The target is a DUF3168 domain-containing protein from the Telluria group.

Target sequence: MTDPIINIRDALEEALASVDPAIDIVHQGEGYEPLPDRPYCEAYLLPGQPNNATVGAGFYQEQGIFQVTLKYPDGIGTLECATRAGLLRALFKRGATFSSGGVDVQIDRTPELSAGSSEDGHWRQDVRIRWHADIFT

Starting binder sequence: LEFKSKKDAFEALLEYIKKKYGNEIKDKDISGNVFYVELDDGDFQAFIVDGYLIVYYDDEMFLFPIKLLN

The two are predicted to dock like this:
């Protein structure tokens, strides 16, 4: 049996990759050398403590945050970043469901946007996506 | 549109939402840099950058040119 966290990651990262227009995605643990004139994003799955159902319920709930950190080079403008954030907010809207390997991942809340800041030649804005998945045993 | 500060722009947005949606407001979290208002059937998020008030409502995005007079 595949670790449910792997299925959860696959479901959320596959959804992220489906956004049109495409953007380079740096997955957690990968190396990436930023180019000064190319936008990209970083994807992080941050599992929280699982929620247990009642005793003997035959399932438990994984939950956590999927963070997408948008990085846009200075000079492209923050409006393109804001537009991408809006696309992610719509894709990962509350109640959306994504599936992989028999695991259904549901979005719990409208994604939260950070205010954004300039870092090392890039405009950074975080999109934080709260999710859960019921895992049947 | 002209405002003295980000706070004044957010207060204007909040007043618009209160006028249109009054009883549907469930929660709000408004700071100097971000704006969040939850309704029964949706939410508003907003921030101000590069001379725009950028407003998200559900899966739509709106751009309002503004000037901060500070």
């Amino acid at each position: 049996m595949t670790d449910p966290i792997i299925n959860i990651r696959d479901a959320l990262e596959e959804a992220l990759a489906s956004v049109d227009p495409a953007i380079d995605i740096v997955h957690q643990g990968e190396g990436y050398e930023p180019l000064p004139d190319r936008p990209y994003c970083e994807a992080y799955l941050l599992p929280g403590q699982p929620n247990n159902a009642t005793v003997g319920a035959g399932f438990y709930q994984e939950q956590g945050i999927f963070q997408v950190t948008l990085k846009y080079p200075d000079g492209i403008g923050t409006l393109e970043c804001a537009t991408r954030a809006g696309l992610l907010r719509a894709l990962f809207k509350r109640g959306a469901t994504f599936s992989s390997g028999g695991v259904d991942v549901q979005i719990d809340r409208t994604p939260e946007l950070s205010a954004g800041s300039s870092e090392d030649g890039h405009w950074r804005q975080d999109v934080r996506i709260r999710w859960h998945a019921d895992i049947f045993t | 549109l002209e405002f003295k500060s980000k706070k004044d722009a957010f207060e204007a947005l909040l007043e618009y939402i209160k006028k249109k949606y009054g009883n549907e407001i469930k929660d709000k979290d408004i700071s100097g840099n971000v704006f969040y208002v939850e309704l029964d059937d949706g939410d508003f998020q907003a921030f101000i950058v590069d001379g725009y008030l950028i407003v998200y409502y559900d899966d739509e995005m709106f751009l309002f040119p503004i000037k901060l007079l500070n």

All structures and binding outcomes here are computational predictions, and none has been measured.

## Design 1

When D to N at position 50 and D to S at position 58 are applied, predicted binding weakens sharply. In the starting binder, loop residue D50 hydrogen bonds to target T78, and the backbone of loop residue D58 to target R89. The variant has no reliable pose, and the effects of the swaps cannot be separated.

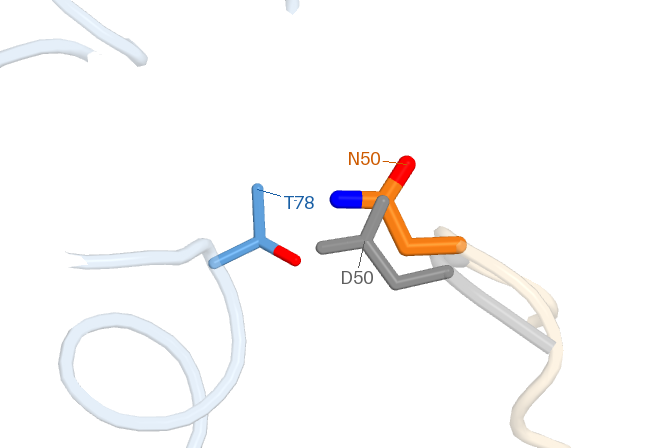
D to N at position 50 beside target T78, overlaid on the earlier pose, with the old side chain gray, the new one orange and target residues blue. Each close-up shows one of several predicted models, with close polar atoms joined by dashes; the text counts only contacts that most of the models share.

## Design 2

Swap in F to L at position 44 and Y to M at position 56, and the binder is predicted to end up far weaker. Both are strand positions. Binder F44 only grazes target R89, whereas Y56 hydrogen bonds to the target's A82 backbone and packs against G86, R89 and L113. No dependable pose remains, plausibly because methionine lacks tyrosine's ring and hydroxyl.

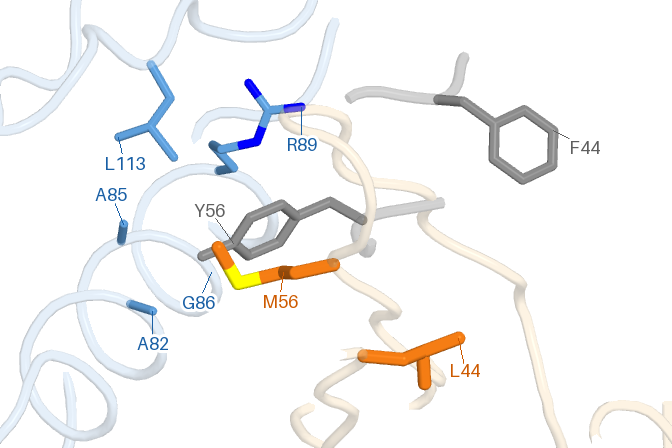
Y to M at position 56 and F to L at position 44, with target A82, G86, R89 and L113.

## Design 3

The mutant with E to P at position 38 and D to H at position 43 looks like a large step backward in the model. The original strand residues form salt bridges, E38 with target R94 and D43 with target R89. The swaps remove both charges, proline may also distort the strand, and the pose becomes uncertain.

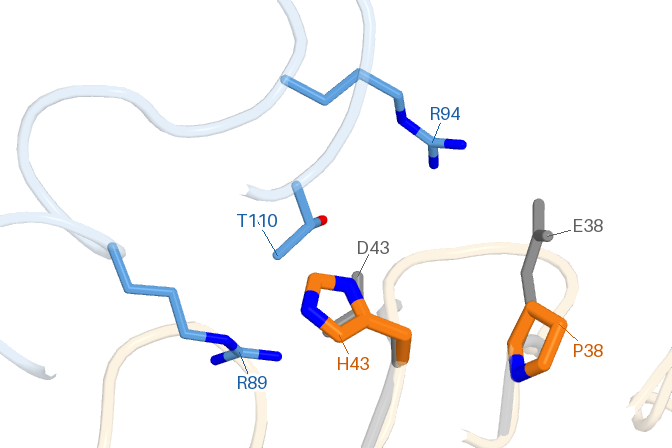
D to H at position 43 and E to P at position 38, overlaid on the earlier pose, with target R89, R94 and T110.

## Design 4

Should G to D at position 42 be made, recognition of the target is expected to improve. The loop glycine has no steady contact, while aspartate lightly touches target R89 and R94, whose positive charges probably suit it. Binder D59 gains a salt bridge to target K93, although the bridge from binder D43 to R89 and some packing by binder V34 and I54 are lost. This design becomes the running best.

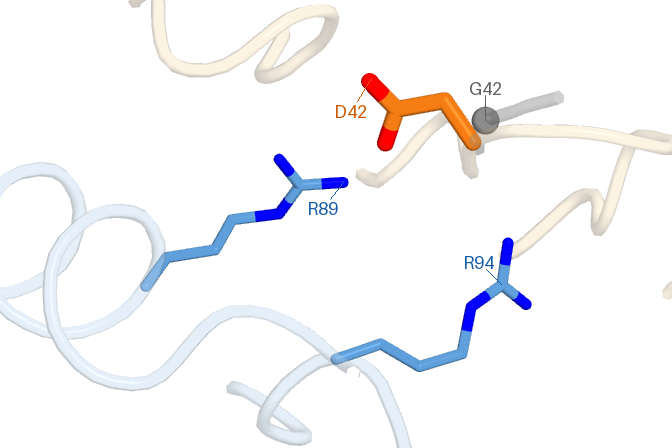
G to D at position 42, with target R89 and R94.

## Design 5

When D to H at position 50 is applied, modelled binding weakens greatly. Binder D50 both hydrogen bonds to and packs against target T78, and with histidine no convincing pose is found. A bulkier, mostly neutral ring may be unable to reproduce that short polar contact.

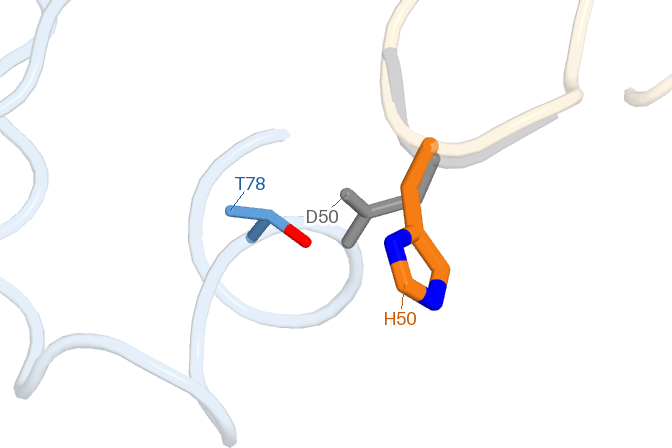
D to H at position 50, overlaid on the earlier pose, with target T78.

## Design 6

With E to P at position 38 and D to E at position 50, the binder comes out far weaker in the prediction and lacks a reliable pose. Proline cannot make the salt bridge from binder E38 to target R94. Glutamate keeps the charge of D50 but may be too long for target T78. Either swap could be responsible.

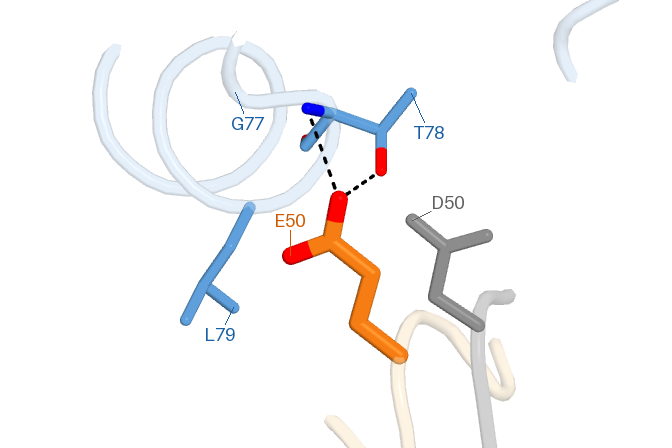
D to E at position 50, with target G77, T78 and L79.

## Design 7

The M to N mutant at position 61 looks like a major predicted setback. From its strand, binder M61 packs on target A82 and T83, while the shorter, polar asparagine only brushes T83 and G86. This helix surface seems to need nonpolar cover. Binder D42 gains a salt bridge to target R89, but E38 loses its bridge to target R94.

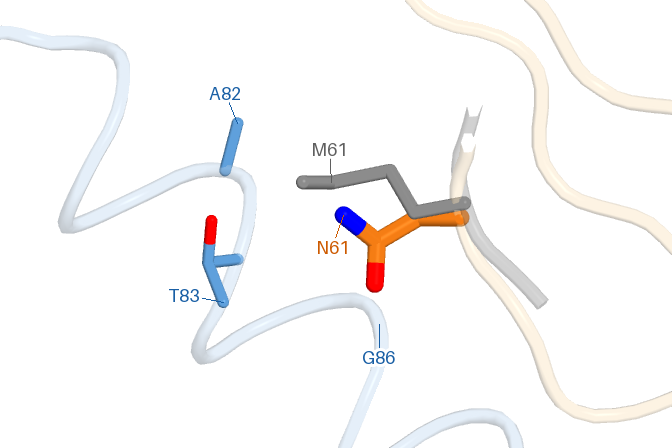
M to N at position 61, with target A82, T83 and G86.

## Design 8

Should F to V at position 47 and D to Y at position 58 be made, predicted recognition deteriorates markedly. Binder F47, on a strand, packs against target A115 and Q125, which valine hardly reaches. Binder Y58 adds a backbone hydrogen bond to target R89 where D58 has no steady contact, but D59 loses target K93 and M61 loses target A82. The missing ring is a plausible, unisolated cause.

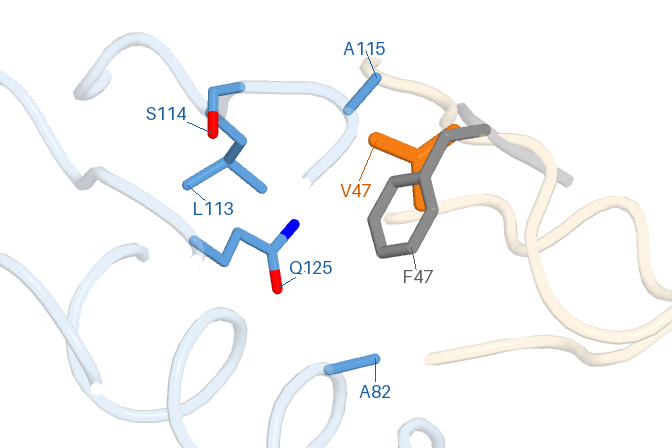
F to V at position 47, with target S114, A115 and Q125.

## Design 9

When D to N at position 43 and Y to E at position 57 are applied, binding should strengthen, according to the model. Like D43, binder N43 packs on target T110 and keeps a backbone hydrogen bond to R89. It adds a hydrogen bond to R89 and now bonds to the T110 backbone, perhaps because an amide can donate as well as accept. Strand position 57 only skims R89 before and after.

Binder Y36 gains packing on target E112, while Y52 loses target L79 and D59 loses target K93. Neither swap can be credited alone, and both enter the running best.

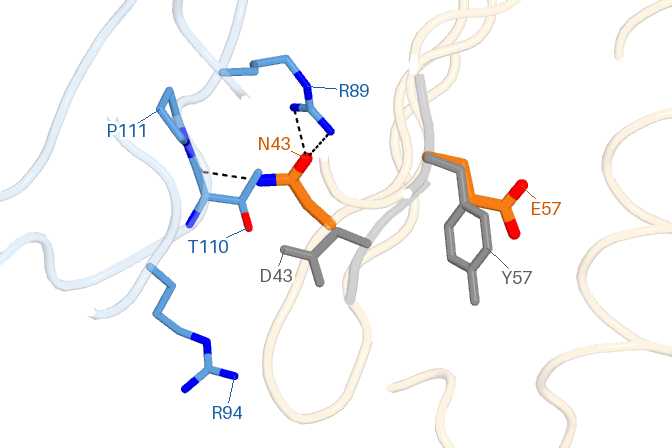
D to N at position 43 and Y to E at position 57, with target R89, R94, T110 and P111.

## Design 10

Swap in D to W at position 59, and the expected result is a much weaker binder. Loop residue D59 rests against target A90, and tryptophan leaves no trustworthy pose. Its bulk or the loss of negative charge near target K93 may be the cause.

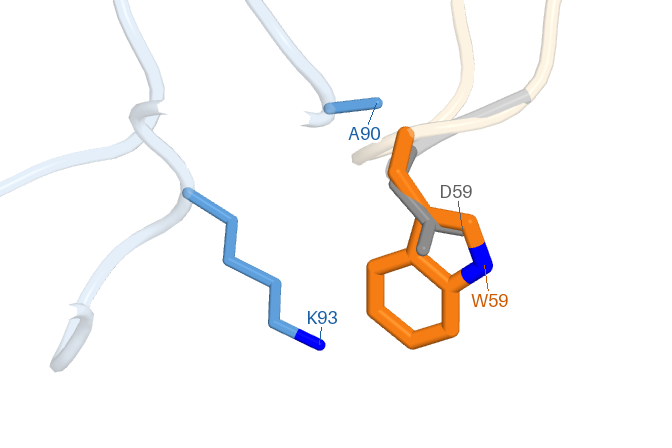
D to W at position 59, with target A90 and K93.

## Design 11

The mutant with D to Y at position 41 and Y to S at position 56 is computed to be a large step backward, with no settled pose. Binder loop residue D41 packs on target R94, and tyrosine removes its complementary charge. Serine is probably too small to replace Y56 against target G86, R89 and L113, though the swaps' shares are unknown.

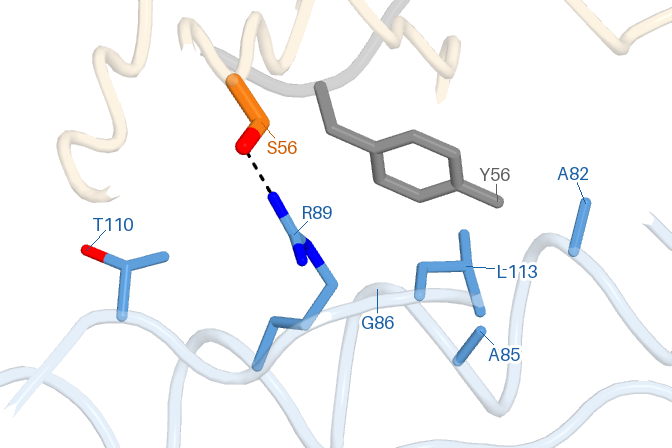
Y to S at position 56, with target A82, G86, R89 and L113.

## Design 12

Should Y to E at position 56 be made, recognition is predicted to deteriorate severely. Glutamate could in principle pair with target R89, yet no reliable pose emerges. It likely cannot replace the ring's packing on target G86 and L113 or the hydrogen bond to the A82 backbone.

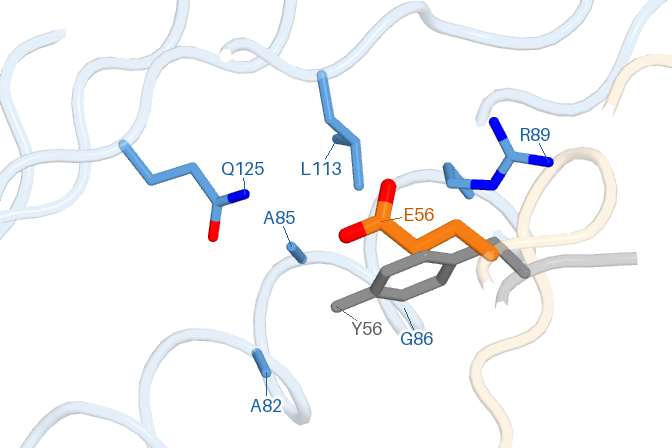
Y to E at position 56, overlaid on the earlier pose, with target A82, G86, R89 and L113.

## Design 13

When D to Q at position 41 and M to Q at position 61 are applied, computed binding weakens steeply. Binder Q41 still packs on target R94 and adds a backbone hydrogen bond to it, and binder Y52 regains target L79. Binder Q61 trades packing on target A82 and T83 for a hydrogen bond to the A82 backbone. As with asparagine, lost nonpolar cover may be the cost, although position 41 could contribute.

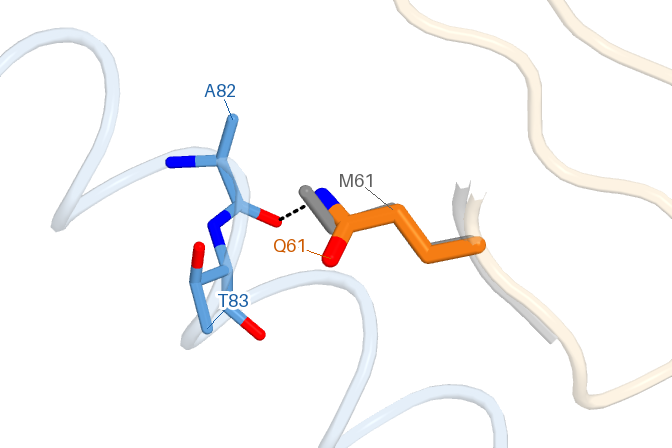
M to Q at position 61, with target A82 and T83.

## Design 14

Swap in D to R at position 59, and the modelled binder ends up far weaker. The pose in which D59 packs on target A90 is no longer supported. Arginine brings a long, positive side chain near target R89 and K93. Together with the tryptophan result, this suggests a preference for a small or acidic residue.

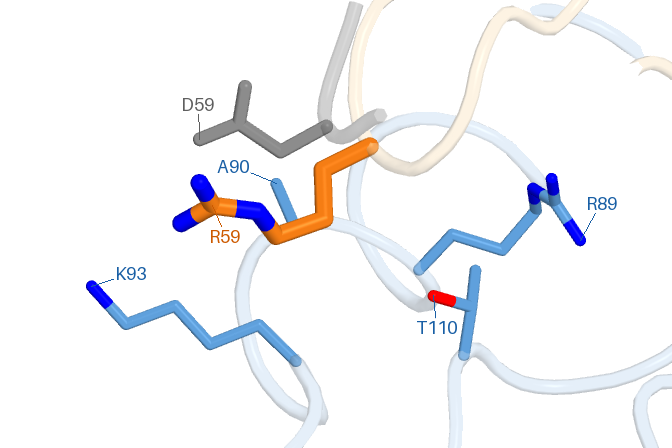
D to R at position 59, with target R89, A90 and K93.

## Design 15

The Y to F mutant at position 56 looks like a large predicted loss. Phenylalanine keeps the ring but lacks the hydroxyl needed to hydrogen bond to the target's A82 backbone, and the pose becomes unreliable. The ring alone appears insufficient.

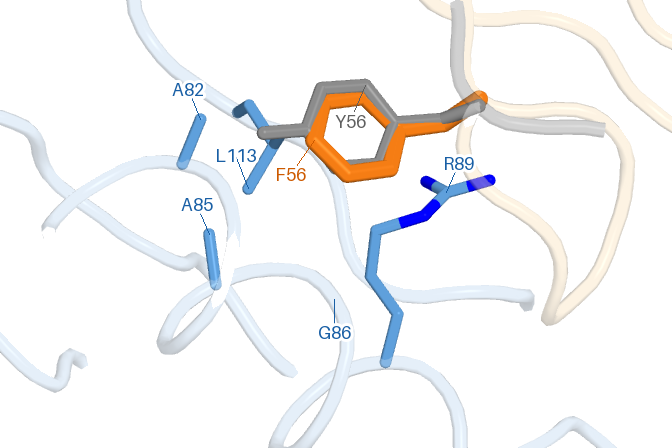
Y to F at position 56, with target A82, G86, R89 and L113.

## Design 16

Should K to L at position 26 be made, modelled recognition improves. Neither residue at this strand position makes steady contact with the target, so direct contacts do not explain the gain. Elsewhere, binder D41 gains a hydrogen bond between its backbone and that of target T110, and D42 gains packing and a salt bridge with target R94. Leucine may act indirectly, through the binder's fold or charge. The swap joins the running best.

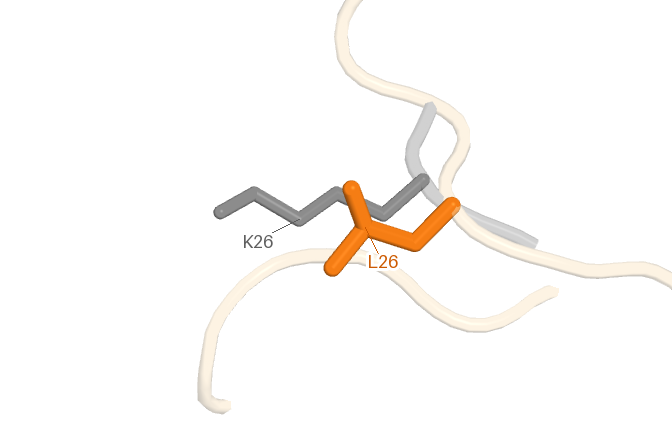
K to L at position 26, with no target residue near enough to show.

## Design 17

When D to Q at position 40 is applied, predicted binding weakens. The backbone of binder D40 hydrogen bonds to target R109, while Q40 has no steady contact. The newly gained contacts of binder D41 and D42 also disappear, suggesting that aspartate helps hold this loop in shape.

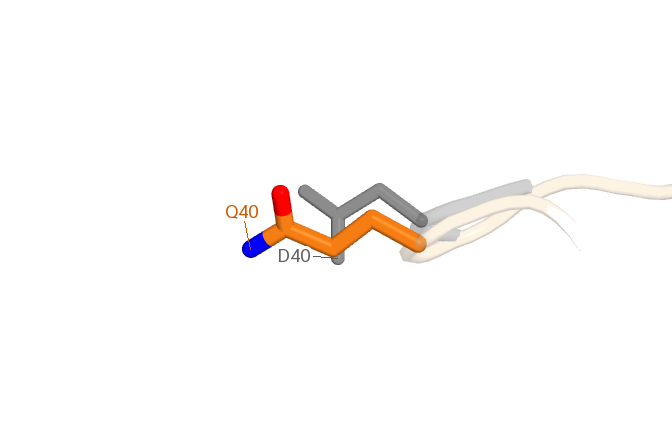
D to Q at position 40, with no target residue near enough to show.

## Design 18

Swap in I to V at position 54, and the binder is predicted to be much weaker. Binder I54 packs from its strand onto target A82, and valine gives no dependable pose. Removing just a methyl group may leave a gap against so small a partner.

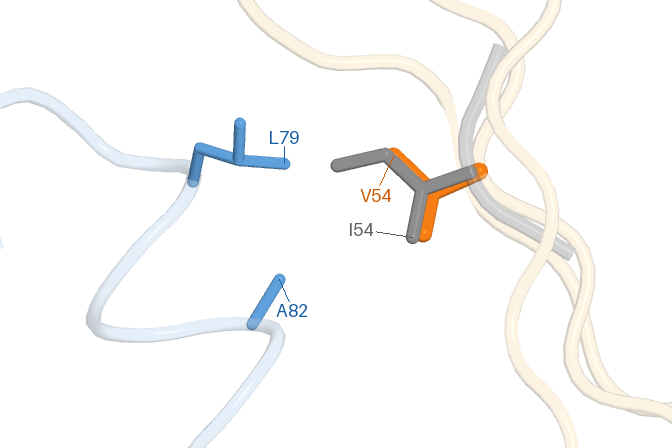
I to V at position 54, with target L79 and A82.

## Design 19

The Y to R mutant at position 36 looks like a large step backward in the prediction. Arginine keeps this strand position's packing on target E112 and adds a salt bridge, while binder Y56 gains packing on target A82. However, binder D42 stops packing on target R94 and V49 on target W123. These losses may outweigh the bridge, but they do not clearly explain so large a drop.

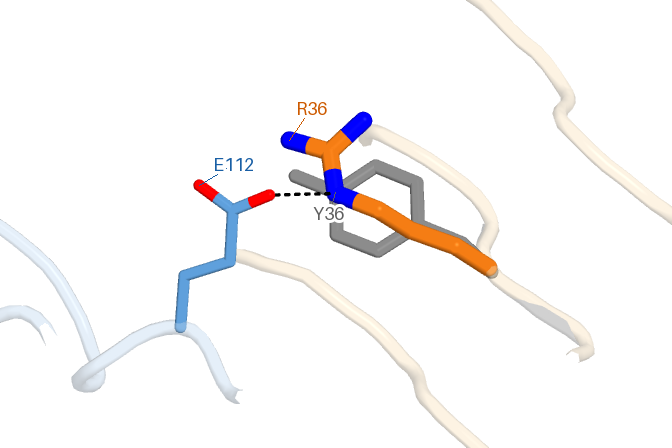
Y to R at position 36, with target E112.

## The best design

Design 16 is the best overall, with a confidently modelled interface and far better predicted binding than the start. It carries K to L at position 26, G to D at position 42, D to N at position 43 and Y to E at position 57.

Final binder sequence: LEFKSKKDAFEALLEYIKKKYGNEILDKDISGNVFYVELDDDNFQAFIVDGYLIVYEDDEMFLFPIKLLN

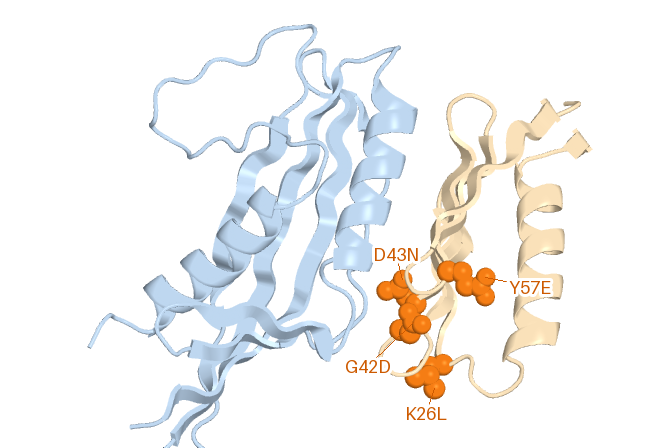
The final complex, with the target pale blue, the binder pale orange and side chains that differ from the start as orange spheres.

## What the target wants

The predictions favor close packing along the target helix from T78 to A90. Binder position 56 needs tyrosine, apparently for both ring and hydroxyl. Isoleucine at 54 and methionine at 61 cover target A82 and T83, and aspartates at 50 and 59 sit against target T78 and A90. Phenylalanine at 47 appears to suit target L113 to A115, though it is never changed alone.

Around target R89, R94, R109 and T110, the predictions favor an acidic binder loop with aspartates at 40 to 42, followed by asparagine at 43. That asparagine is supported only together with glutamate at 57. Leucine at 26 helps without touching the target.

The swaps to avoid, on these predictions, are those that shorten or add polarity to the nonpolar packing residues, put bulky side chains at 50 or 59, or replace the tyrosines at 36 and 56. A new hydrogen bond or salt bridge does not by itself ensure better predicted binding, especially when packing is lost.